The starting design is a 113-residue nanobody that sits against helices of the bacterial ribosomal silencing factor RsfS.

Target sequence: MDLVSNQAGLDQEAEDALSRLSPEQRSQTILSLILQELDDDKAENVVTIPLAGKSDIADAMVIASGRSQRHVAAMADKVLRRLKDAGFGRARIEGKTACDWVLIDAEDVIVHLFRPEVRDFYNLERVWSEAAHAPAKPDA

Starting binder: QVQLQESGGGLVQPGGSLRLSCAASGTISRAFYMGWYRQAPGKERELVASIFFNDITGYAESVEGRFTISRDNVKNTLYLQMNSLKPEDTAMYYCRDGRTGSWGQGTQVTVSS

This is the structural model for those sequences.
Amino acid sequence: MDLVSNQAGLDQEAEDALSRLSPEQRSQTILSLILQELDDDKAENVVTIPLAGKSDIADAMVIASGRSQRHVAAMADKVLRRLKDAGFGRARIEGKTACDWVLIDAEDVIVHLFRPEVRDFYNLERVWSEAAHAPAKPDA
Amino acid sequence: QVQLQESGGGLVQPGGSLRLSCAASGTISRAFYMGWYRQAPGKERELVASIFFNDITGYAESVEGRFTISRDNVKNTLYLQMNSLKPEDTAMYYCRDGRTGSWGQGTQVTVSS
């Protein structure tokens, strides 16, 4: 048997590699991957909100629009596939059935994909932009 | 299809330097990351250094500041420059494209006090 840890842990291997980066570098790397995929898929009105040091849910939040439920679903699928192909097998997706609002949890980065009218209704970027401007305190 | 071959190991005194090479038989993978791993006798393999698709590098705490990973896409070669070597760096060193399911033969590094 060549390597038990290798066969059982390709996802763990990617996580180990990312753990050697500083928290900022890890977040930048995951964020870059997500943003590249969203650009390739023609996501609209992409906003990135830095959260590191201001919230414990993630280091960054990405909010973007799709033109239709089908476009939102397709983007979500491609982002998730890109993350899994890169070894982020722990990434999760929620809300895919309705595709009015889809959440992709990539741990260091959270992605919200919306149809435009649903995005306006929830206004997450205003809420999280206000949190990003609050005085920085450890929220651990 | 792509095969990886490690070289550059050897016996060196504490405080010395070595440069490991990892030659690929074809185009270096454009995978999410490439890395150097090491395995000391009786221990699990551990990641020592990685380089990602966006050229960000990562290091194990035990080697940070002493080891430098780099790559040459023209020569299809991954490198590990190892400076200020310590006896605890003694191990078999392996390179890896993060998506392959196999490991090469490795190159032995021995740091003898």

Numbering runs sequentially along each chain, without an antibody scheme. The binder's F32 in CDR1 and F52 in CDR2 rest on a largely hydrophobic surface around target L18 and T29. Nearby, binder N54 hydrogen-bonds to that threonine, while binder Y33, Y37 and R96 gather around target E13.

All the structures and outcomes here are computed predictions rather than measurements. Each step mutates the best design so far, which we call the template.

## Step 1: F32R

If we swap in F32R, does the binder hold the target any differently?

Prediction: Yes, its hold weakens, so we keep the template. The phenylalanine touches target L18, T29, L33, A86 and F88, whereas the arginine variant cannot be placed reliably. A charge probably suits this greasy pocket poorly.

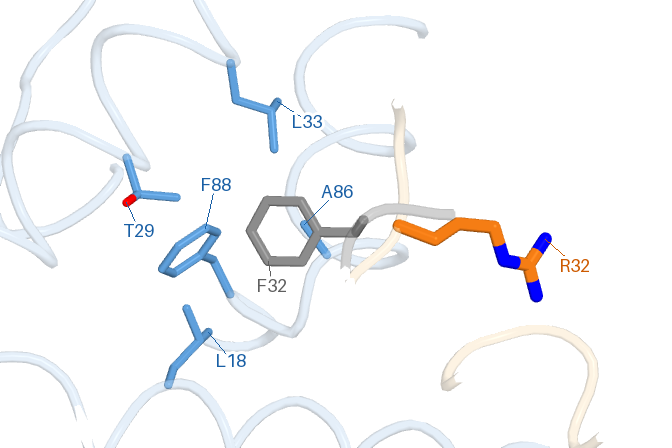
F32R beside target L18, L33 and F88, with the old side chain gray, the new one orange and target residues blue. Each close-up shows one of several predicted models, with close polar atoms joined by dashes; some don't hold up in repeat predictions, and the text doesn't count them.

## Step 2: R99S

True or false: R99S changes binding very little.

Prediction: False; binding improves, and R99S enters the template. This CDR3 arginine only grazes target D85, and serine has no lasting contact. Binder Y33 also loses its hydrogen bond and packing with target E13, so the contacts do not explain the gain.

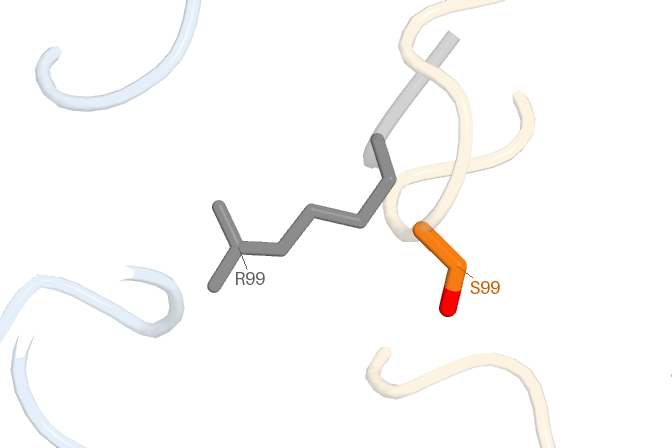
R99S, with the old binder laid onto the new pose and no target residue near enough to draw.

## Step 3: F53L

Is binding lower or higher after F53L?

Prediction: Neither; it is essentially the same, and the template stands. Both side chains lie against target S32, L33 and Q36, and binder N54 adds packing against target T29. This patch seems not to need an aromatic ring.

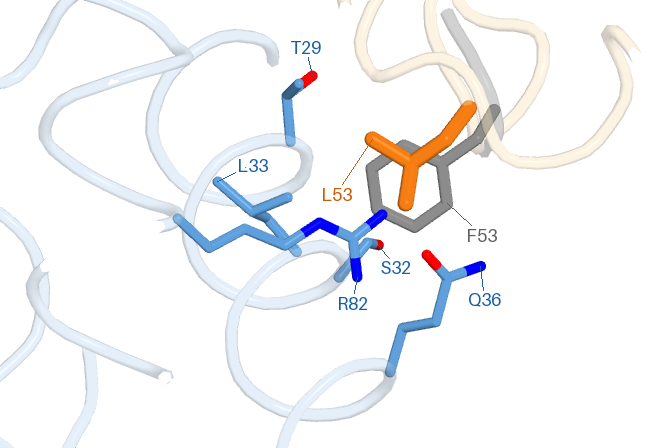
F53L beside target S32, L33 and Q36.

## Step 4: F52L

Can we order F52L without worrying about losing binding?

Prediction: No, binding likely drops sharply, so F52 stays. Its ring spans target A17, L18, L21 and T29, and with leucine no convincing binding arrangement emerges. Hydrophobicity alone appears insufficient here.

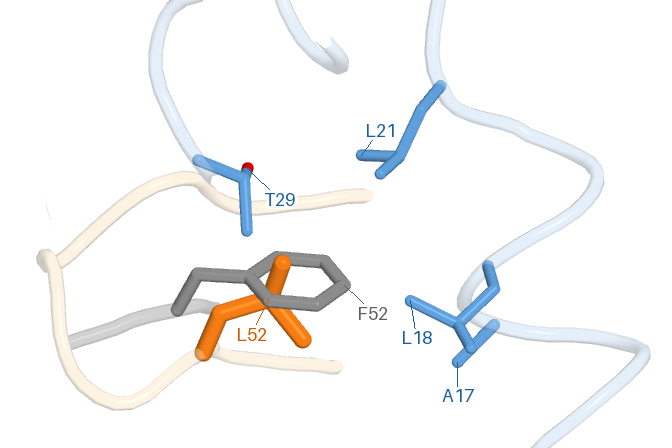
F52L beside target A17, L18, L21 and T29.

## Step 5: Y33W

If the binder carried Y33W, would binding get stronger?

Prediction: Yes, it would, and we carry the mutation forward. In the template, this CDR1 tyrosine covers target A14 and A17; tryptophan reaches E13 as well. Its broader ring may cover the helix better. Elsewhere, binder L47 gains a backbone hydrogen bond with target R20, binder N54 settles against target T29, and binder R96 loses its packing with target E13.

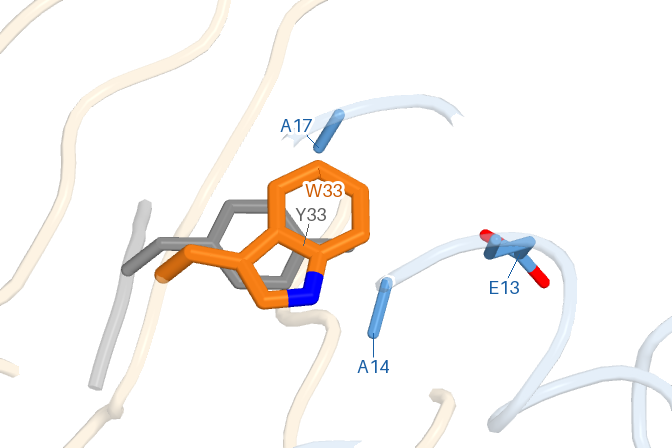
Y33W beside target E13, A14 and A17.

## Step 6: F53L

If we try F53L now that W33 is present, does the binder's hold change?

Prediction: Yes, it holds on better, giving us a new template. Leucine again keeps the contacts with target S32, L33 and Q36. This time binder R30 gains a backbone hydrogen bond with target R82, while binder I56 leaves target Q28. The contrast with step 3 suggests that a mutation's value can depend on its background.

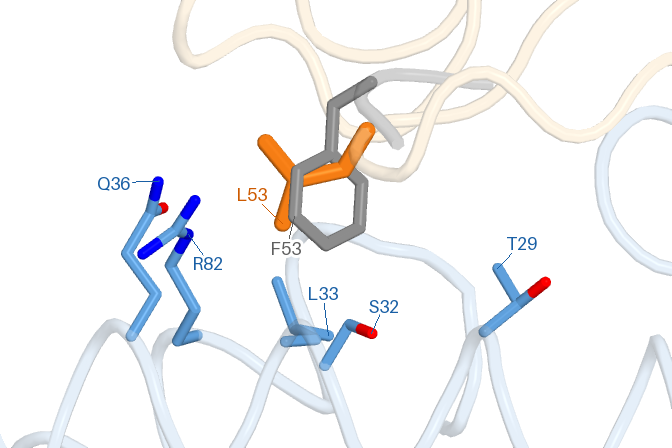
F53L beside target S32, L33, Q36 and R82.

## Step 7: N54G

True or false: N54G makes little difference to binding.

Prediction: False; binding deteriorates greatly, and we retain N54. This CDR2 asparagine hydrogen-bonds to target T29 and rests against T29 and S32. The glycine variant has no dependable pose, perhaps because it removes the bonding side chain and loosens the loop.

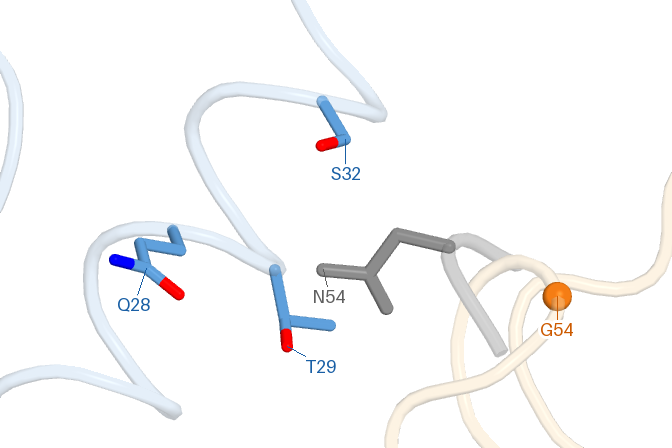
N54G laid onto the earlier design's pose, beside target Q28, T29 and S32.

## Step 8: F52M

Does F52M leave binding lower or higher?

Prediction: Much lower, so the template is unchanged. Methionine reaches the same target residues as phenylalanine, A17, L18, L21 and T29, but binder Y37 loses a hydrogen bond to target E13. A flexible chain may support the interface less well than a flat, rigid ring.

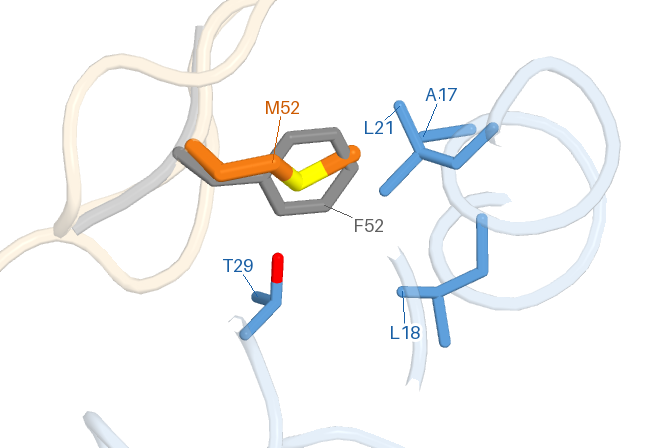
F52M beside target A17, L18, L21 and T29.

## Step 9: R96S

Could we order R96S and expect to keep our binding?

Prediction: No, binding likely falls steeply, so R96 remains. This CDR3 arginine forms a salt bridge with target E13, and the serine variant cannot be docked with confidence. Serine is short and uncharged, making the lost charge pair a plausible cause.

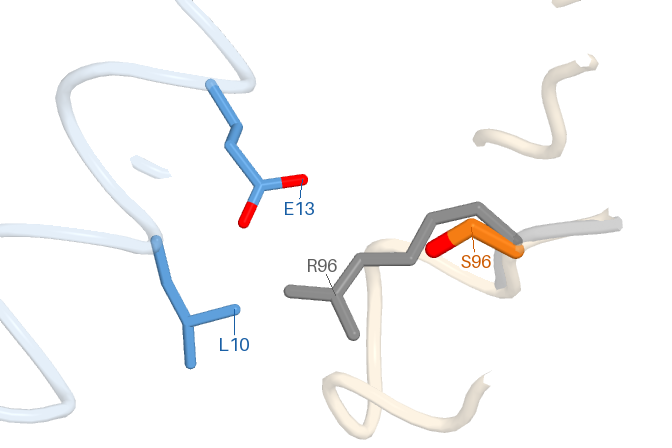
R96S laid onto the earlier design's pose, beside target L10 and E13.

## Step 10: F32V

Would F32V strengthen binding?

Prediction: No, it would weaken it severely, and we set it aside. Of the phenylalanine's target partners, L18, T29, L33, A86 and F88, valine keeps only A86. It is hydrophobic but apparently too short to fill the pocket.

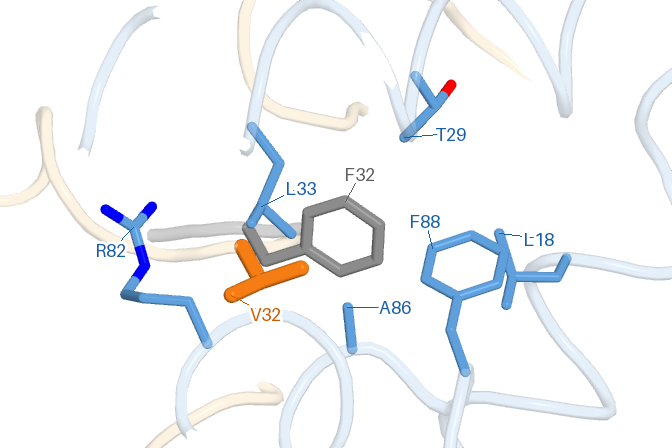
F32V beside target L18, L33, A86 and F88.

## Step 11: Y59W

If we swap in Y59W, does the binder hold on any differently?

Prediction: Not really; it is about the same, and we keep the template. Either ring at this CDR2 position only brushes target R20, so the extra bulk probably has little to work with.

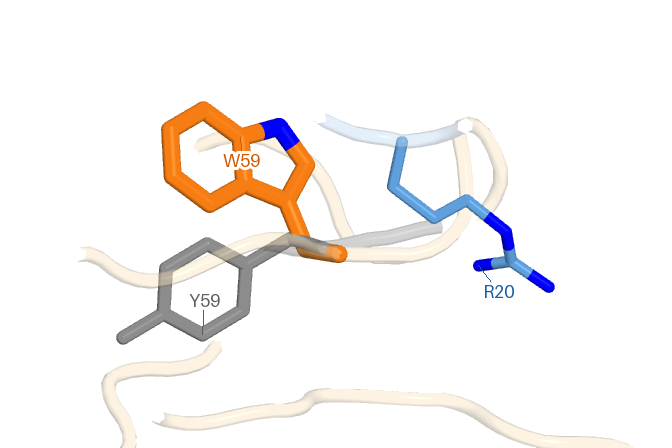
Y59W beside target R20.

## Step 12: L53I

True or false: compared with the template, L53I hardly changes binding.

Prediction: False; binding improves, and I53 joins the template. Isoleucine meets target S32, L33 and Q36 just as leucine does, while binder R30 gains packing against target R82. Branching closer to the backbone may give a snugger fit to the helix.

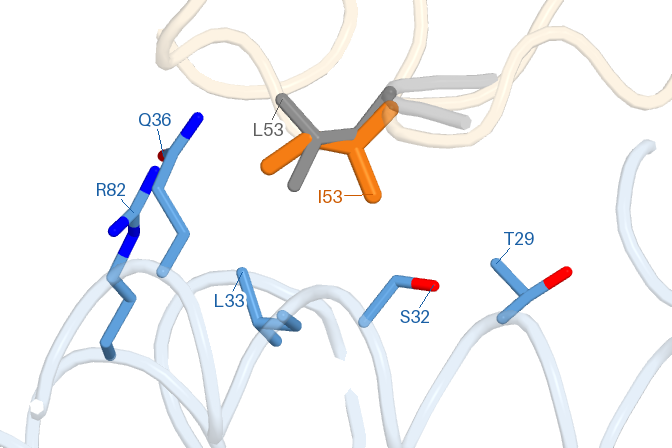
L53I beside target S32, L33, Q36 and R82.

## Step 13: W33V

After W33V, is binding lower or higher?

Prediction: Far lower, so W33 stays. Tryptophan covers target E13, A14 and A17, whereas valine scarcely reaches A17, and binder Y37 loses its hydrogen bond to target E13. New packing of binder L47 on target D16 and binder R96 on target E13 apparently cannot make up for the missing ring.

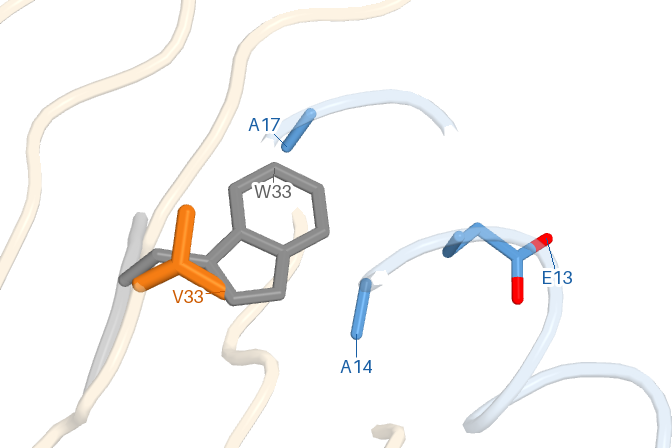
W33V beside target E13, A14 and A17.

## Step 14: F32W

Can we order F32W without fear of losing binding?

Prediction: No, binding likely drops, and we keep F32. Tryptophan preserves the pocket contacts and adds a hydrogen bond to the backbone of target A86. However, binder R30 loses its salt bridge with target E37 and its packing on target R82. The larger ring may fit at its neighbour's expense.

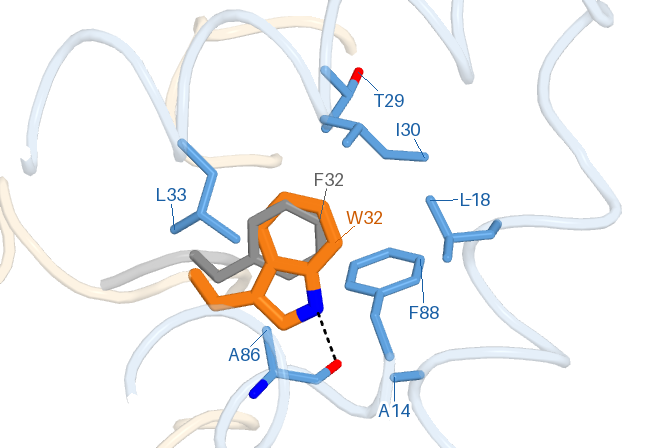
F32W beside target L18, L33, A86 and F88.

## Step 15: F52Y

If the binder carried F52Y, would it bind more strongly?

Prediction: No, binding would weaken, so the template stands. Tyrosine hydrogen-bonds to the backbone of target A17 and still touches A17, L21 and T29, but loses L18. Binder I56 also leaves target L21, although binder F32 gains target I30. Accommodating the hydroxyl may draw the ring out of its hydrophobic seat.

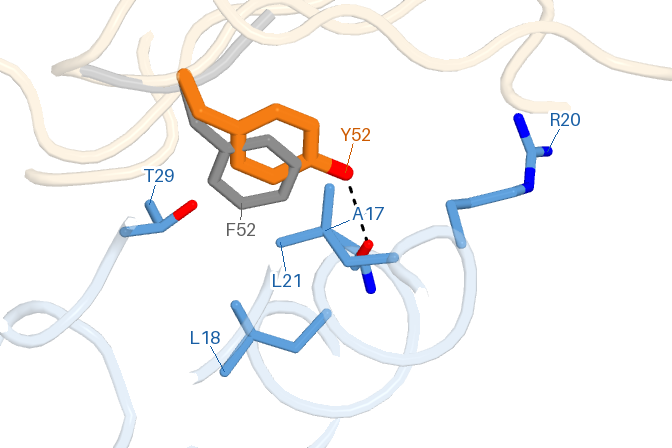
F52Y beside target A17, L18, L21 and T29.

## Step 16: F32Y

Does swapping in F32Y alter the binder's hold?

Prediction: Yes, it loses much of its hold, and we discard the mutation. Tyrosine touches the same target residues as phenylalanine, while binder R30 loses packing on target R82. The contacts hardly explain so large a drop; burying a hydroxyl without a partner might.

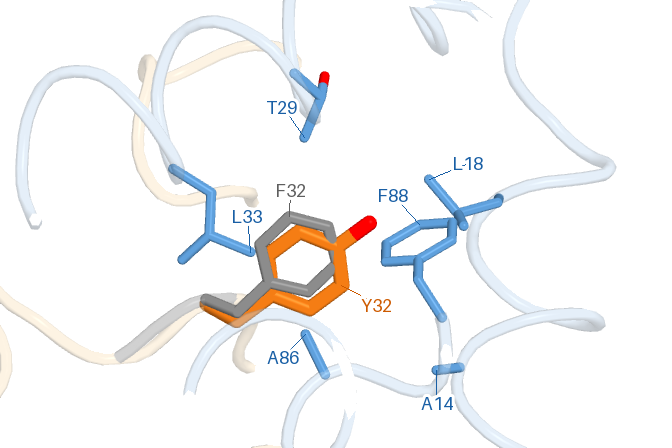
F32Y beside target L18, L33, A86 and F88.

## Step 17: F52L

True or false: with W33 and I53 in the template, F52L changes binding very little.

Prediction: False; binding deteriorates sharply, and F52 remains. As in step 4, replacing the ring that covers target A17, L18, L21 and T29 leaves no trustworthy pose. The changed surroundings do not rescue leucine.

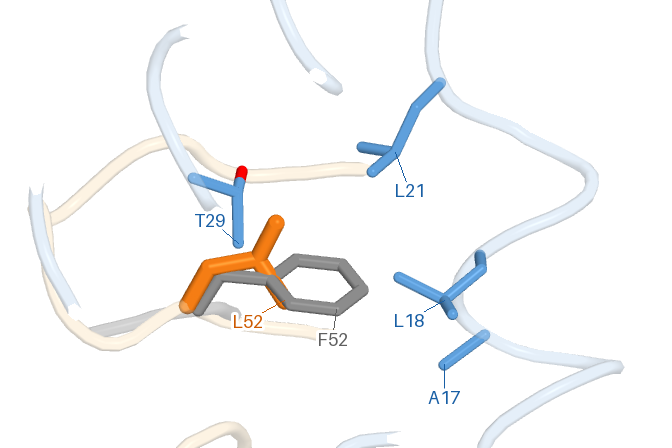
F52L beside target A17, L18, L21 and T29.

## Step 18: N54S

Is binding lower or higher with N54S?

Prediction: Neither; it is about the same, so we keep N54. Serine gives up contact with target S32 but preserves the packing and hydrogen bond with T29, and binder Y37 gains packing on target E13. Set against glycine, this suggests that the hydrogen bond matters more than side-chain length.

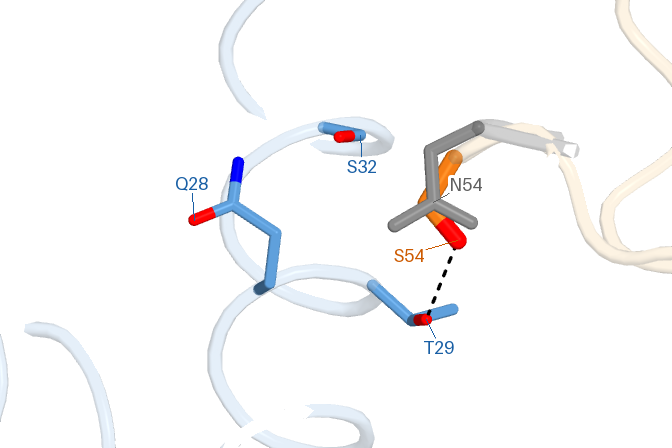
N54S beside target Q28, T29 and S32.

## What this target wants

The best design carries Y33W, F53I (by way of leucine) and R99S, and is predicted to bind far better than the start, with a confidently modelled interface.

Final binder: QVQLQESGGGLVQPGGSLRLSCAASGTISRAFWMGWYRQAPGKERELVASIFINDITGYAESVEGRFTISRDNVKNTLYLQMNSLKPEDTAMYYCRDGSTGSWGQGTQVTVSS

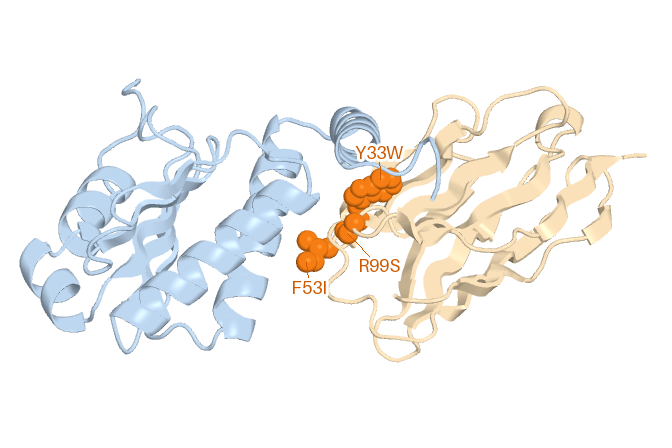
The final complex, with the target pale blue, the binder pale orange and side chains that differ from the start as orange spheres.

The predictions favor phenylalanine at binder positions 32 and 52, covering the hydrophobic surface around target L18, L21, L33 and F88. Beside this core, they favor a broad tryptophan at binder position 33, over target E13, A14 and A17, and a branched aliphatic residue, preferably isoleucine, at binder position 53.

Among polar contacts, they favor keeping binder R96 paired with target E13, and asparagine or serine at binder position 54 to hydrogen-bond with target T29. Binder R30, which forms salt bridges with target E37 and D40 in the final model, also looks worth preserving, though it is never mutated. Serine is preferred to arginine at binder position 99, for reasons the contacts leave open.

The predictions argue against shrinking binder residues 32, 33 or 52, putting a charge or extra bulk at 32, adding a hydroxyl to either core phenylalanine, or placing glycine at 54. In this core, they favor a well-fitting nonpolar ring even over one that offers an extra hydrogen bond.